Engineer: The target is a PEGA domain-containing protein: MKKQYLLIWLLCLPLLSLAQQKEGRLQLSYAFTGIKEGYNHQEKVDLYLNDKLIYSGPAAAMDEKRAMDVSLPPGTWELRLESWEWYDEQWEAQTVANGYNIDAVWTSTIKVKKKKKLKIDLEFDIAQNEIREL

The starting nanobody, numbered sequentially along its chain, is: QVQLVESGGGLVQPGGSLRLSCVASGFTSDVYLSNWFRQAPGKEREFVAGVRYNDGKTYYADSVKGRFTVSRDDAKNTVYLQMNSLKPEDTGVYYCKRYYWWPRDSLWGQGTQVTVSS

In silico complex, binder last:
Amino acid sequence: MKKQYLLIWLLCLPLLSLAQQKEGRLQLSYAFTGIKEGYNHQEKVDLYLNDKLIYSGPAAAMDEKRAMDVSLPPGTWELRLESWEWYDEQWEAQTVANGYNIDAVWTSTIKVKKKKKLKIDLEFDIAQNEIREL
Amino acid sequence: QVQLVESGGGLVQPGGSLRLSCVASGFTSDVYLSNWFRQAPGKEREFVAGVRYNDGKTYYADSVKGRFTVSRDDAKNTVYLQMNSLKPEDTGVYYCKRYYWWPRDSLWGQGTQVTVSS
Repeated sequence: MKKQYLLIWLLCLPLLSLAQQKEGRLQLSYAFTGIKEGYNHQEKVDLYLNDKLIYSGPAAAMDEKRAMDVSLPPGTWELRLESWEWYDEQWEAQTVANGYNIDAVWTSTIKVKKKKKLKIDLEFDIAQNEIREL
Repeated sequence: QVQLVESGGGLVQPGGSLRLSCVASGFTSDVYLSNWFRQAPGKEREFVAGVRYNDGKTYYADSVKGRFTVSRDDAKNTVYLQMNSLKPEDTGVYYCKRYYWWPRDSLWGQGTQVTVSS
């Protein structure tokens, strides 16, 4: 059964390549700066597209730059990136409301074009409580 | 030992104003954030407003933007919440909370009752 699907997949490679060429790419990277010494905790992000979770990154120390690469249909999309910190044995949204020195929630409206790559580089400046596109 | 003492709560009619105070006794220079929270009967405690010490930036829940103003007087070790255009939905116990860098710690006040009723 699976071997028959493998042969069908091989015959469909040109068609899959054409379909993939109709999509755009989002490359999003982020890093934290202004981290207080001794507070470089484990952090992860959730990325939402039109309020639907599409990516949940692995946990790593905040001072490690991370990136994601997502294929999207052409169109206008609403992005939301939410940062969560591991604290007191649980994940907690990294917001001023939760006692953090930054509201680590970034939102943007993007346009995805077929066969085009959109690159977004973010800096989460904890000391200034600012999120900058680089 | 640091203690937080809240005051200024009371009974007020809709459309009225109140000013809450949160005075810290005991001194520390490592505070980085003061937040106000409120809790209505049968509801979870929710964020209302906050002020960051290093640059004075202020933060507000959507439900209070334009009506409430948080401020501080560092010489008096006091944080204020000015509440204008009060609504019955603003009824609850209001708490201040302070956050400290070393060791990372936080402290709650005892709360002050705010009742908005005709």

Analyst: Every structure and binding effect here is computed rather than measured.

Engineer: What happens when the binder has isoleucine in place of Leu33, leucine in place of Tyr59 and asparagine in place of Tyr99?

Analyst: The modelled interaction gets far weaker. Originally, Leu33 rests against target Val96 and Gly99, Tyr99 against Gly99, and Tyr59 against target Val96, Asp103 and Asn129, hydrogen-bonding to the last. This candidate has no reliable pose, and the mutations' effects cannot be separated.

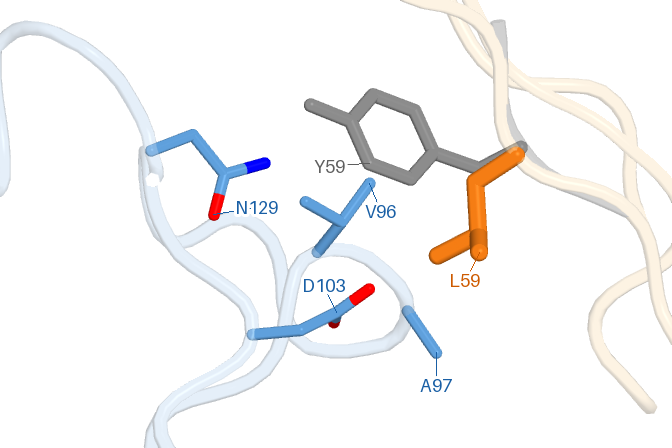
Leucine (orange) in place of Tyr59 (gray), overlaid on the earlier pose, with target Val96, Asp103 and Asn129 (blue). Each close-up shows one of several predicted models, with close polar atoms joined by dashes; some don't hold up in repeat predictions, and the text doesn't count them.

Engineer: And lysine in place of Tyr32?

Analyst: Predicted affinity is lower. This CDR1 tyrosine hydrogen-bonds to the backbone of target Gly99. A flexible, charged lysine may replace the ring poorly, though its placement is uncertain.

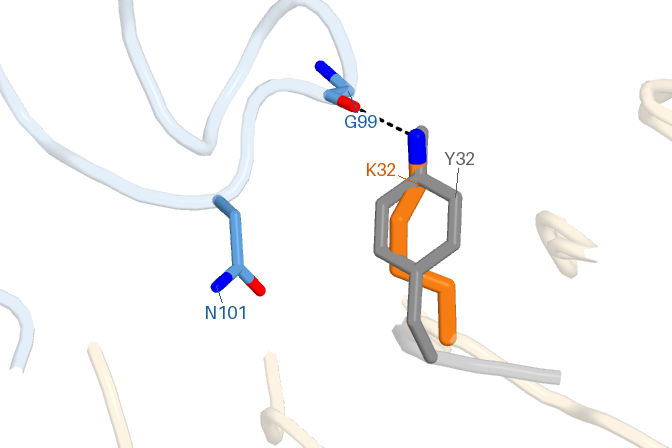
Lysine in place of Tyr32, with target Gly99 and Asn101.

Engineer: What about isoleucine in place of Arg52 and asparagine in place of Trp102?

Analyst: The predicted effect is strongly positive, making this the best design so far. In CDR2, Arg52 hydrogen-bonds to the target backbone at Asn101, Ile126, Ala127 and Gln128. Isoleucine instead nestles against target Val96 and Asn101, while binder Asp55 gains a hydrogen bond to target Asn129. In CDR3, Trp102 only grazes target Tyr39, and asparagine makes no lasting contact. Compact hydrophobic packing may suit position 52, but either mutation could be responsible.

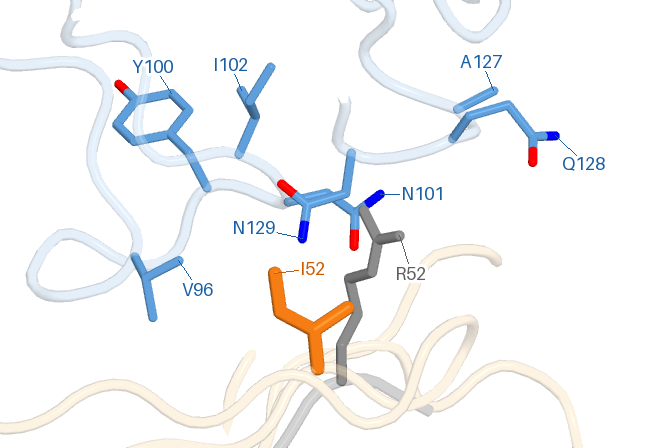
Isoleucine in place of Arg52, with target Val96, Asn101, Ala127, Gln128 and Asn129.

Engineer: Building on that, phenylalanine in place of Tyr99 and glycine in place of Trp101?

Analyst: The modelled interaction gets weaker. Phenylalanine keeps the contact with target Gly99 and adds Asn98, but glycine gives up tryptophan's packing against target Lys36, Tyr39 and Asn101. Either the missing hydroxyl or the lost bulk could matter.

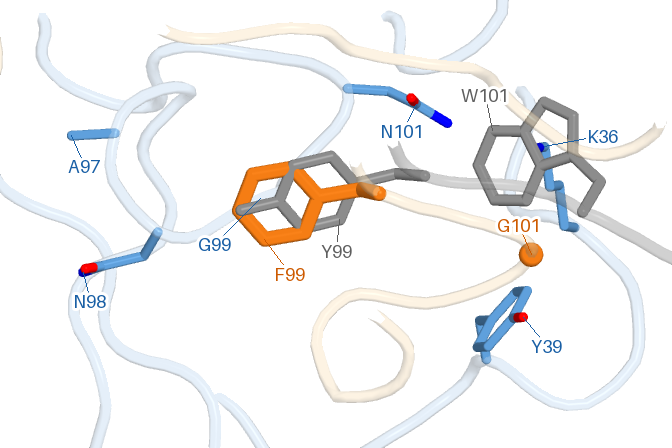
Phenylalanine in place of Tyr99 and glycine in place of Trp101, with target Lys36, Tyr39, Asn98 and Gly99.

Engineer: How does aspartate in place of Tyr32 fare?

Analyst: It is predicted to be very damaging. Tyrosine bonds to the backbone of target Gly99 and now also lies against target Asn101; aspartate yields no dependable pose. Since both charges do worse here, the tyrosine itself probably matters.

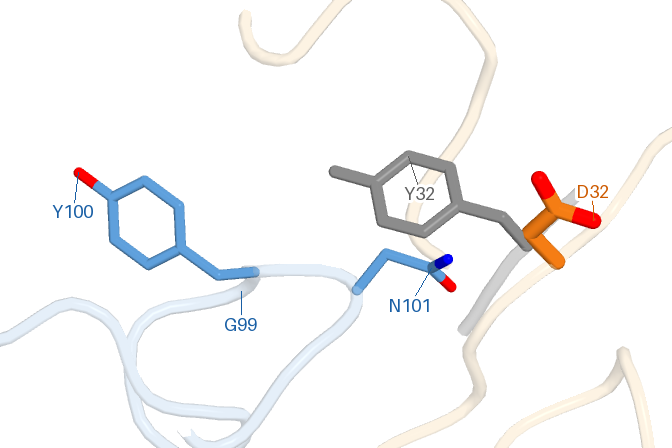
Aspartate in place of Tyr32, overlaid on the earlier pose, with target Gly99, Tyr100 and Asn101.

Engineer: Phenylalanine in place of Asn35, with aspartate in place of Tyr59?

Analyst: Predicted affinity is far lower. Phenylalanine cannot reproduce Asn35's hydrogen bond to the backbone of target Val96, and aspartate puts an acid where tyrosine meets target Asp103. Both are plausible causes, but no trustworthy pose emerges.

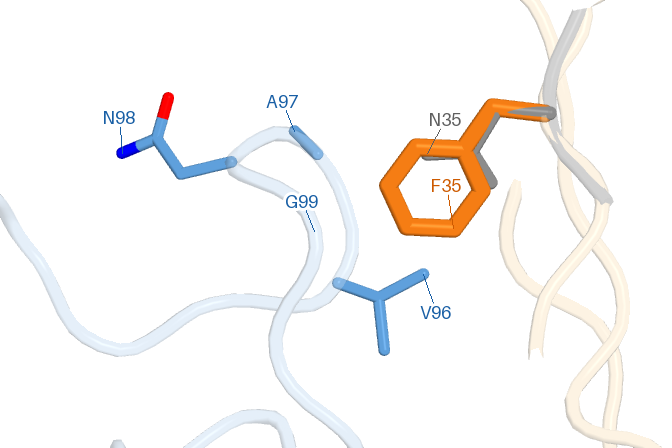
Phenylalanine in place of Asn35, overlaid on the earlier pose, with target Val96 through Gly99.

Engineer: Methionine in place of Ile52 and glutamate in place of Asn54?

Analyst: The predicted effect is strongly negative. Ile52 sits against target Val96 and Asn101, and Asn54 hydrogen-bonds to the backbone of target Ala127. Longer side chains may fit poorly, though this candidate cannot be placed with confidence.

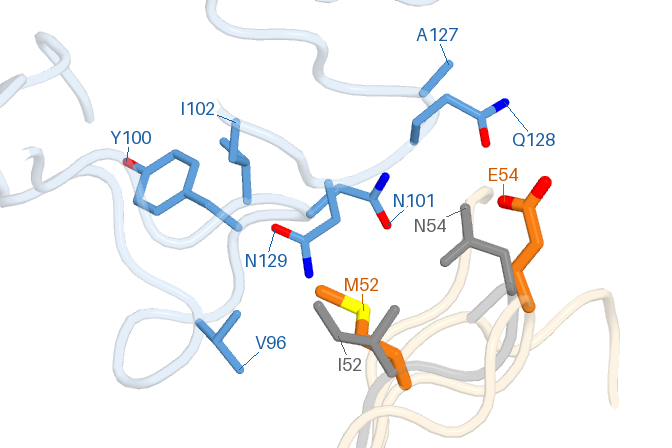
Methionine in place of Ile52 and glutamate in place of Asn54, with target Val96, Asn101 and Ala127.

Engineer: What of valine in place of Leu33 and glycine in place of Tyr99?

Analyst: The modelled interaction gets much weaker. Both original residues cover target Gly99, and leucine also reaches target Val96. Shrinking them probably leaves that surface exposed, although the new arrangement is unresolved.

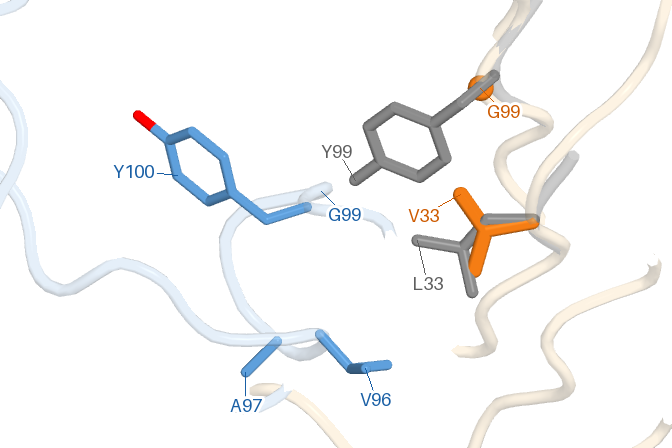
Valine in place of Leu33 and glycine in place of Tyr99, overlaid on the earlier pose, with target Val96 and Gly99.

Engineer: Aspartate in place of Asn54, asparagine in place of Asp55 and glycine in place of Trp101?

Analyst: They are predicted to be tolerated, with little change, so the best design so far stands. Position 54 loses its bond to target Ala127, while position 55 keeps its bond to target Asn129. Glycine trades tryptophan's packing for a backbone hydrogen bond to target Tyr39, and binder Arg104 gains a salt bridge with target Glu92. Gains and losses may cancel.

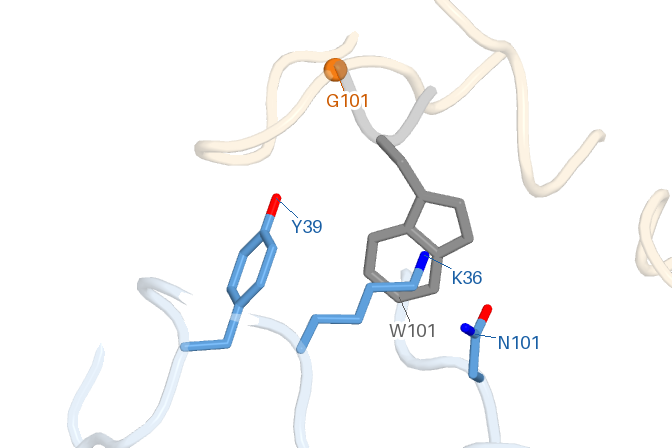
Glycine in place of Trp101, with target Lys36, Tyr39 and Asn101.

Engineer: And valine in place of Asn54, tryptophan in place of binder Tyr100 and glycine in place of Trp101?

Analyst: Predicted affinity is higher, and all three are carried forward. Valine exchanges the bond to target Ala127 for packing against target Gln128. Neither residue at position 100 makes steady contact, and glycine merely brushes target Lys36, but binder Asn102 gains a hydrogen bond to target Tyr39. No single mutation earns the credit, though Trp101 appears dispensable in this combination.

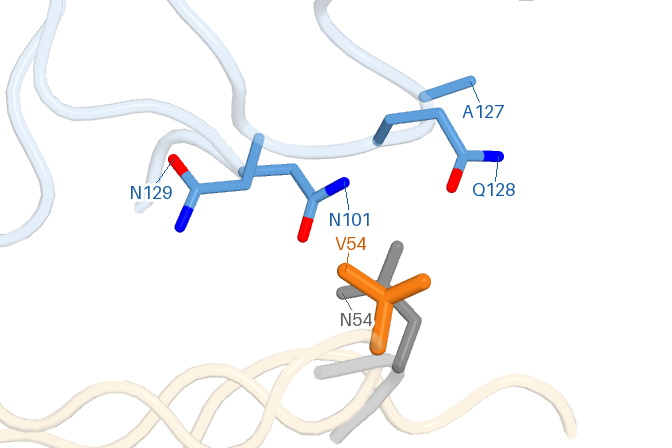
Valine in place of Asn54, with target Ala127, Gln128 and Asn129.

Engineer: From there, aspartate in place of Tyr59 and tyrosine in place of Gly101?

Analyst: The pair is predicted to be highly damaging. The new tyrosine reaches target Tyr39, but position 59 loses its packing and its hydrogen bond to target Asn129. Its negative charge now lies near target Asp103, suggesting repulsion.

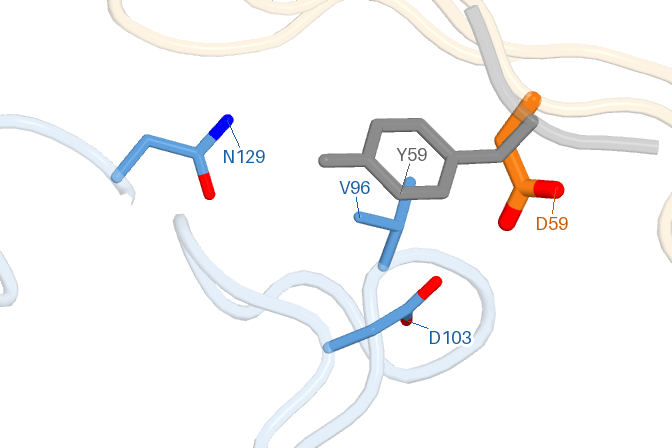
Aspartate in place of Tyr59, with target Val96, Asp103 and Asn129.

Engineer: What about threonine in place of Val54, lysine in place of Tyr59 and glutamine in place of Arg104?

Analyst: Predicted affinity is much lower. Lysine touches target Val96 and forms a salt bridge with Asp103, but lacks tyrosine's bond to target Asn129. Threonine loses the packing against target Gln128, and glutamine reduces the salt bridge with target Glu92 to a hydrogen bond. Complementary charge at position 59 apparently cannot offset these losses.

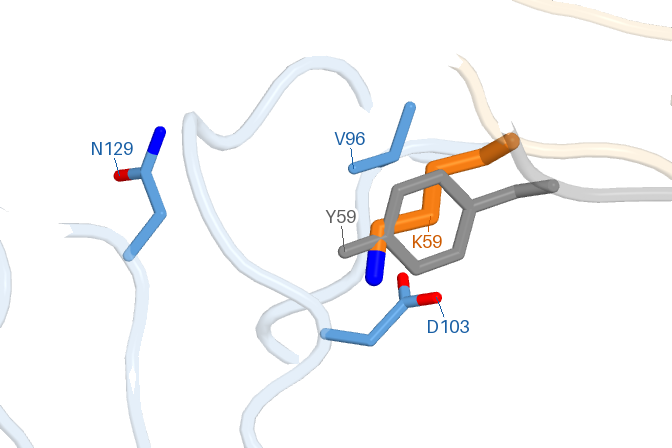
Lysine in place of Tyr59, with target Val96, Asp103 and Asn129.

Engineer: Asparagine in place of Asp55, on its own?

Analyst: It is predicted to be advantageous, and this becomes the best design so far. Both side chains touch and hydrogen-bond to target Asn129, so local contacts don't explain the gain. Elsewhere, target Lys36 gains a salt bridge with binder Asp105 and a hydrogen bond with binder Trp100's backbone, while some contacts with target Val96 and Gly99 disappear. Removing the charge may act indirectly.

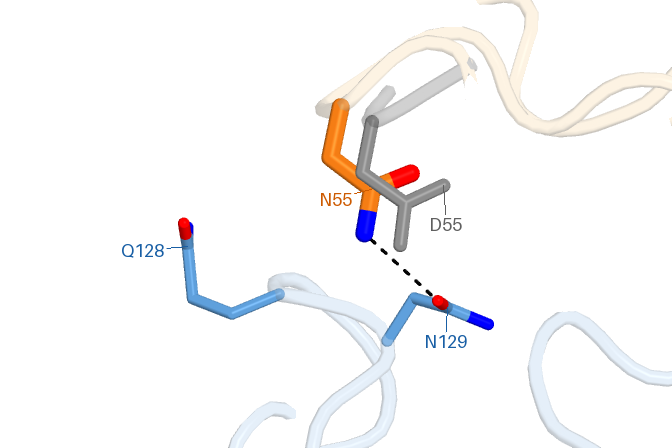
Asparagine in place of Asp55, with target Gln128 and Asn129.

Engineer: Serine in place of Asn102?

Analyst: The predicted effect is about neutral, and asparagine stays. Both small polar residues lie against target Tyr39. The new bonds to target Lys36 vanish, while binder Tyr32 regains its bond to target Gly99.

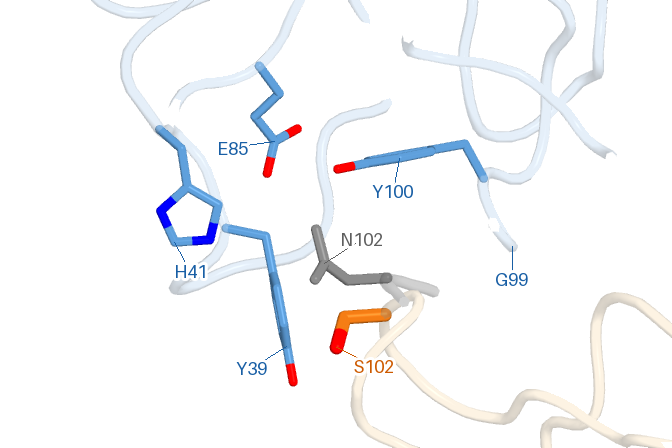
Serine in place of Asn102, with target Tyr39, His41 and Glu85.

Engineer: Glutamine in place of Leu33 and aspartate in place of Tyr99?

Analyst: The modelled interaction gets weaker. Glutamine replaces leucine's packing with hydrogen bonds to the target backbone at Val96, Gly99 and Tyr100. Aspartate hardly reaches Gly99, and binder Asn35 loses its bond to Val96. Burying polar groups costs their interactions with water, so the new bonds may not repay the lost packing.

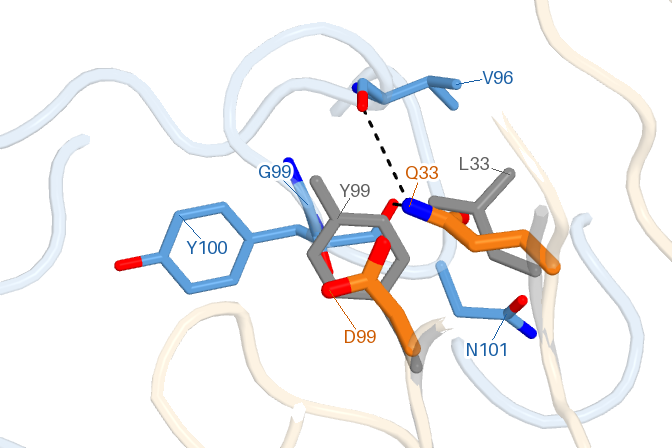
Glutamine in place of Leu33 and aspartate in place of Tyr99, with target Val96, Gly99 and Tyr100.

Engineer: Which design is best overall?

Analyst: The candidate that adds Asn55 to Ile52, Val54, Trp100, Gly101 and Asn102. Its interface is confidently modelled, and its predicted affinity is far higher than at the start: QVQLVESGGGLVQPGGSLRLSCVASGFTSDVYLSNWFRQAPGKEREFVAGVIYVNGKTYYADSVKGRFTVSRDDAKNTVYLQMNSLKPEDTGVYYCKRYWGNPRDSLWGQGTQVTVSS

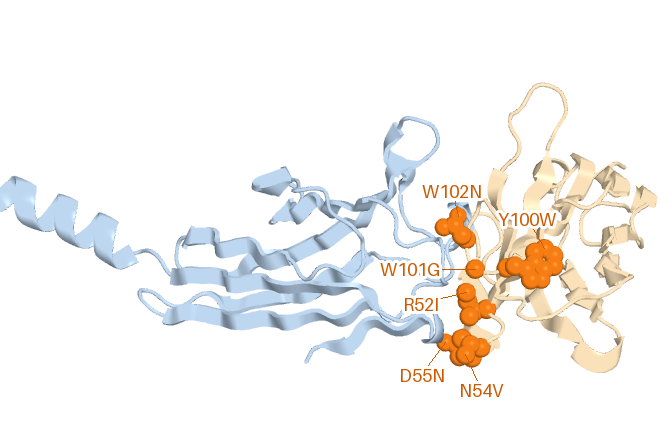
The final complex, with the target pale blue, the binder pale orange and side chains differing from the start as orange spheres.

Engineer: What does this target want from a binder?

Analyst: The predictions favor covering the target's Val96 to Asn101 stretch with the binder's hydrophobic Leu33, aromatic Tyr32, Phe47 and Tyr99, and hydrogen-bonding Asn35. Binder Tyr59 adds a ring against target Val96 and Asp103 and a hydrogen bond to Asn129. Around target Gln128 and Asn129, they favor compact hydrophobic residues at binder positions 52 and 54 and a neutral amide at 55. CDR3 accepts small residues at 101 and 102, while its Arg104 and Asp105 pair with target Glu85 and Lys36.

They disfavor charge at binder positions 32 and 59, smaller or more polar residues at 33 and 99, bulk at 35, and long side chains at 52 and 54. Only positions 32, 55 and 102 are mutated alone, so the other preferences are inferred from combinations and contacts.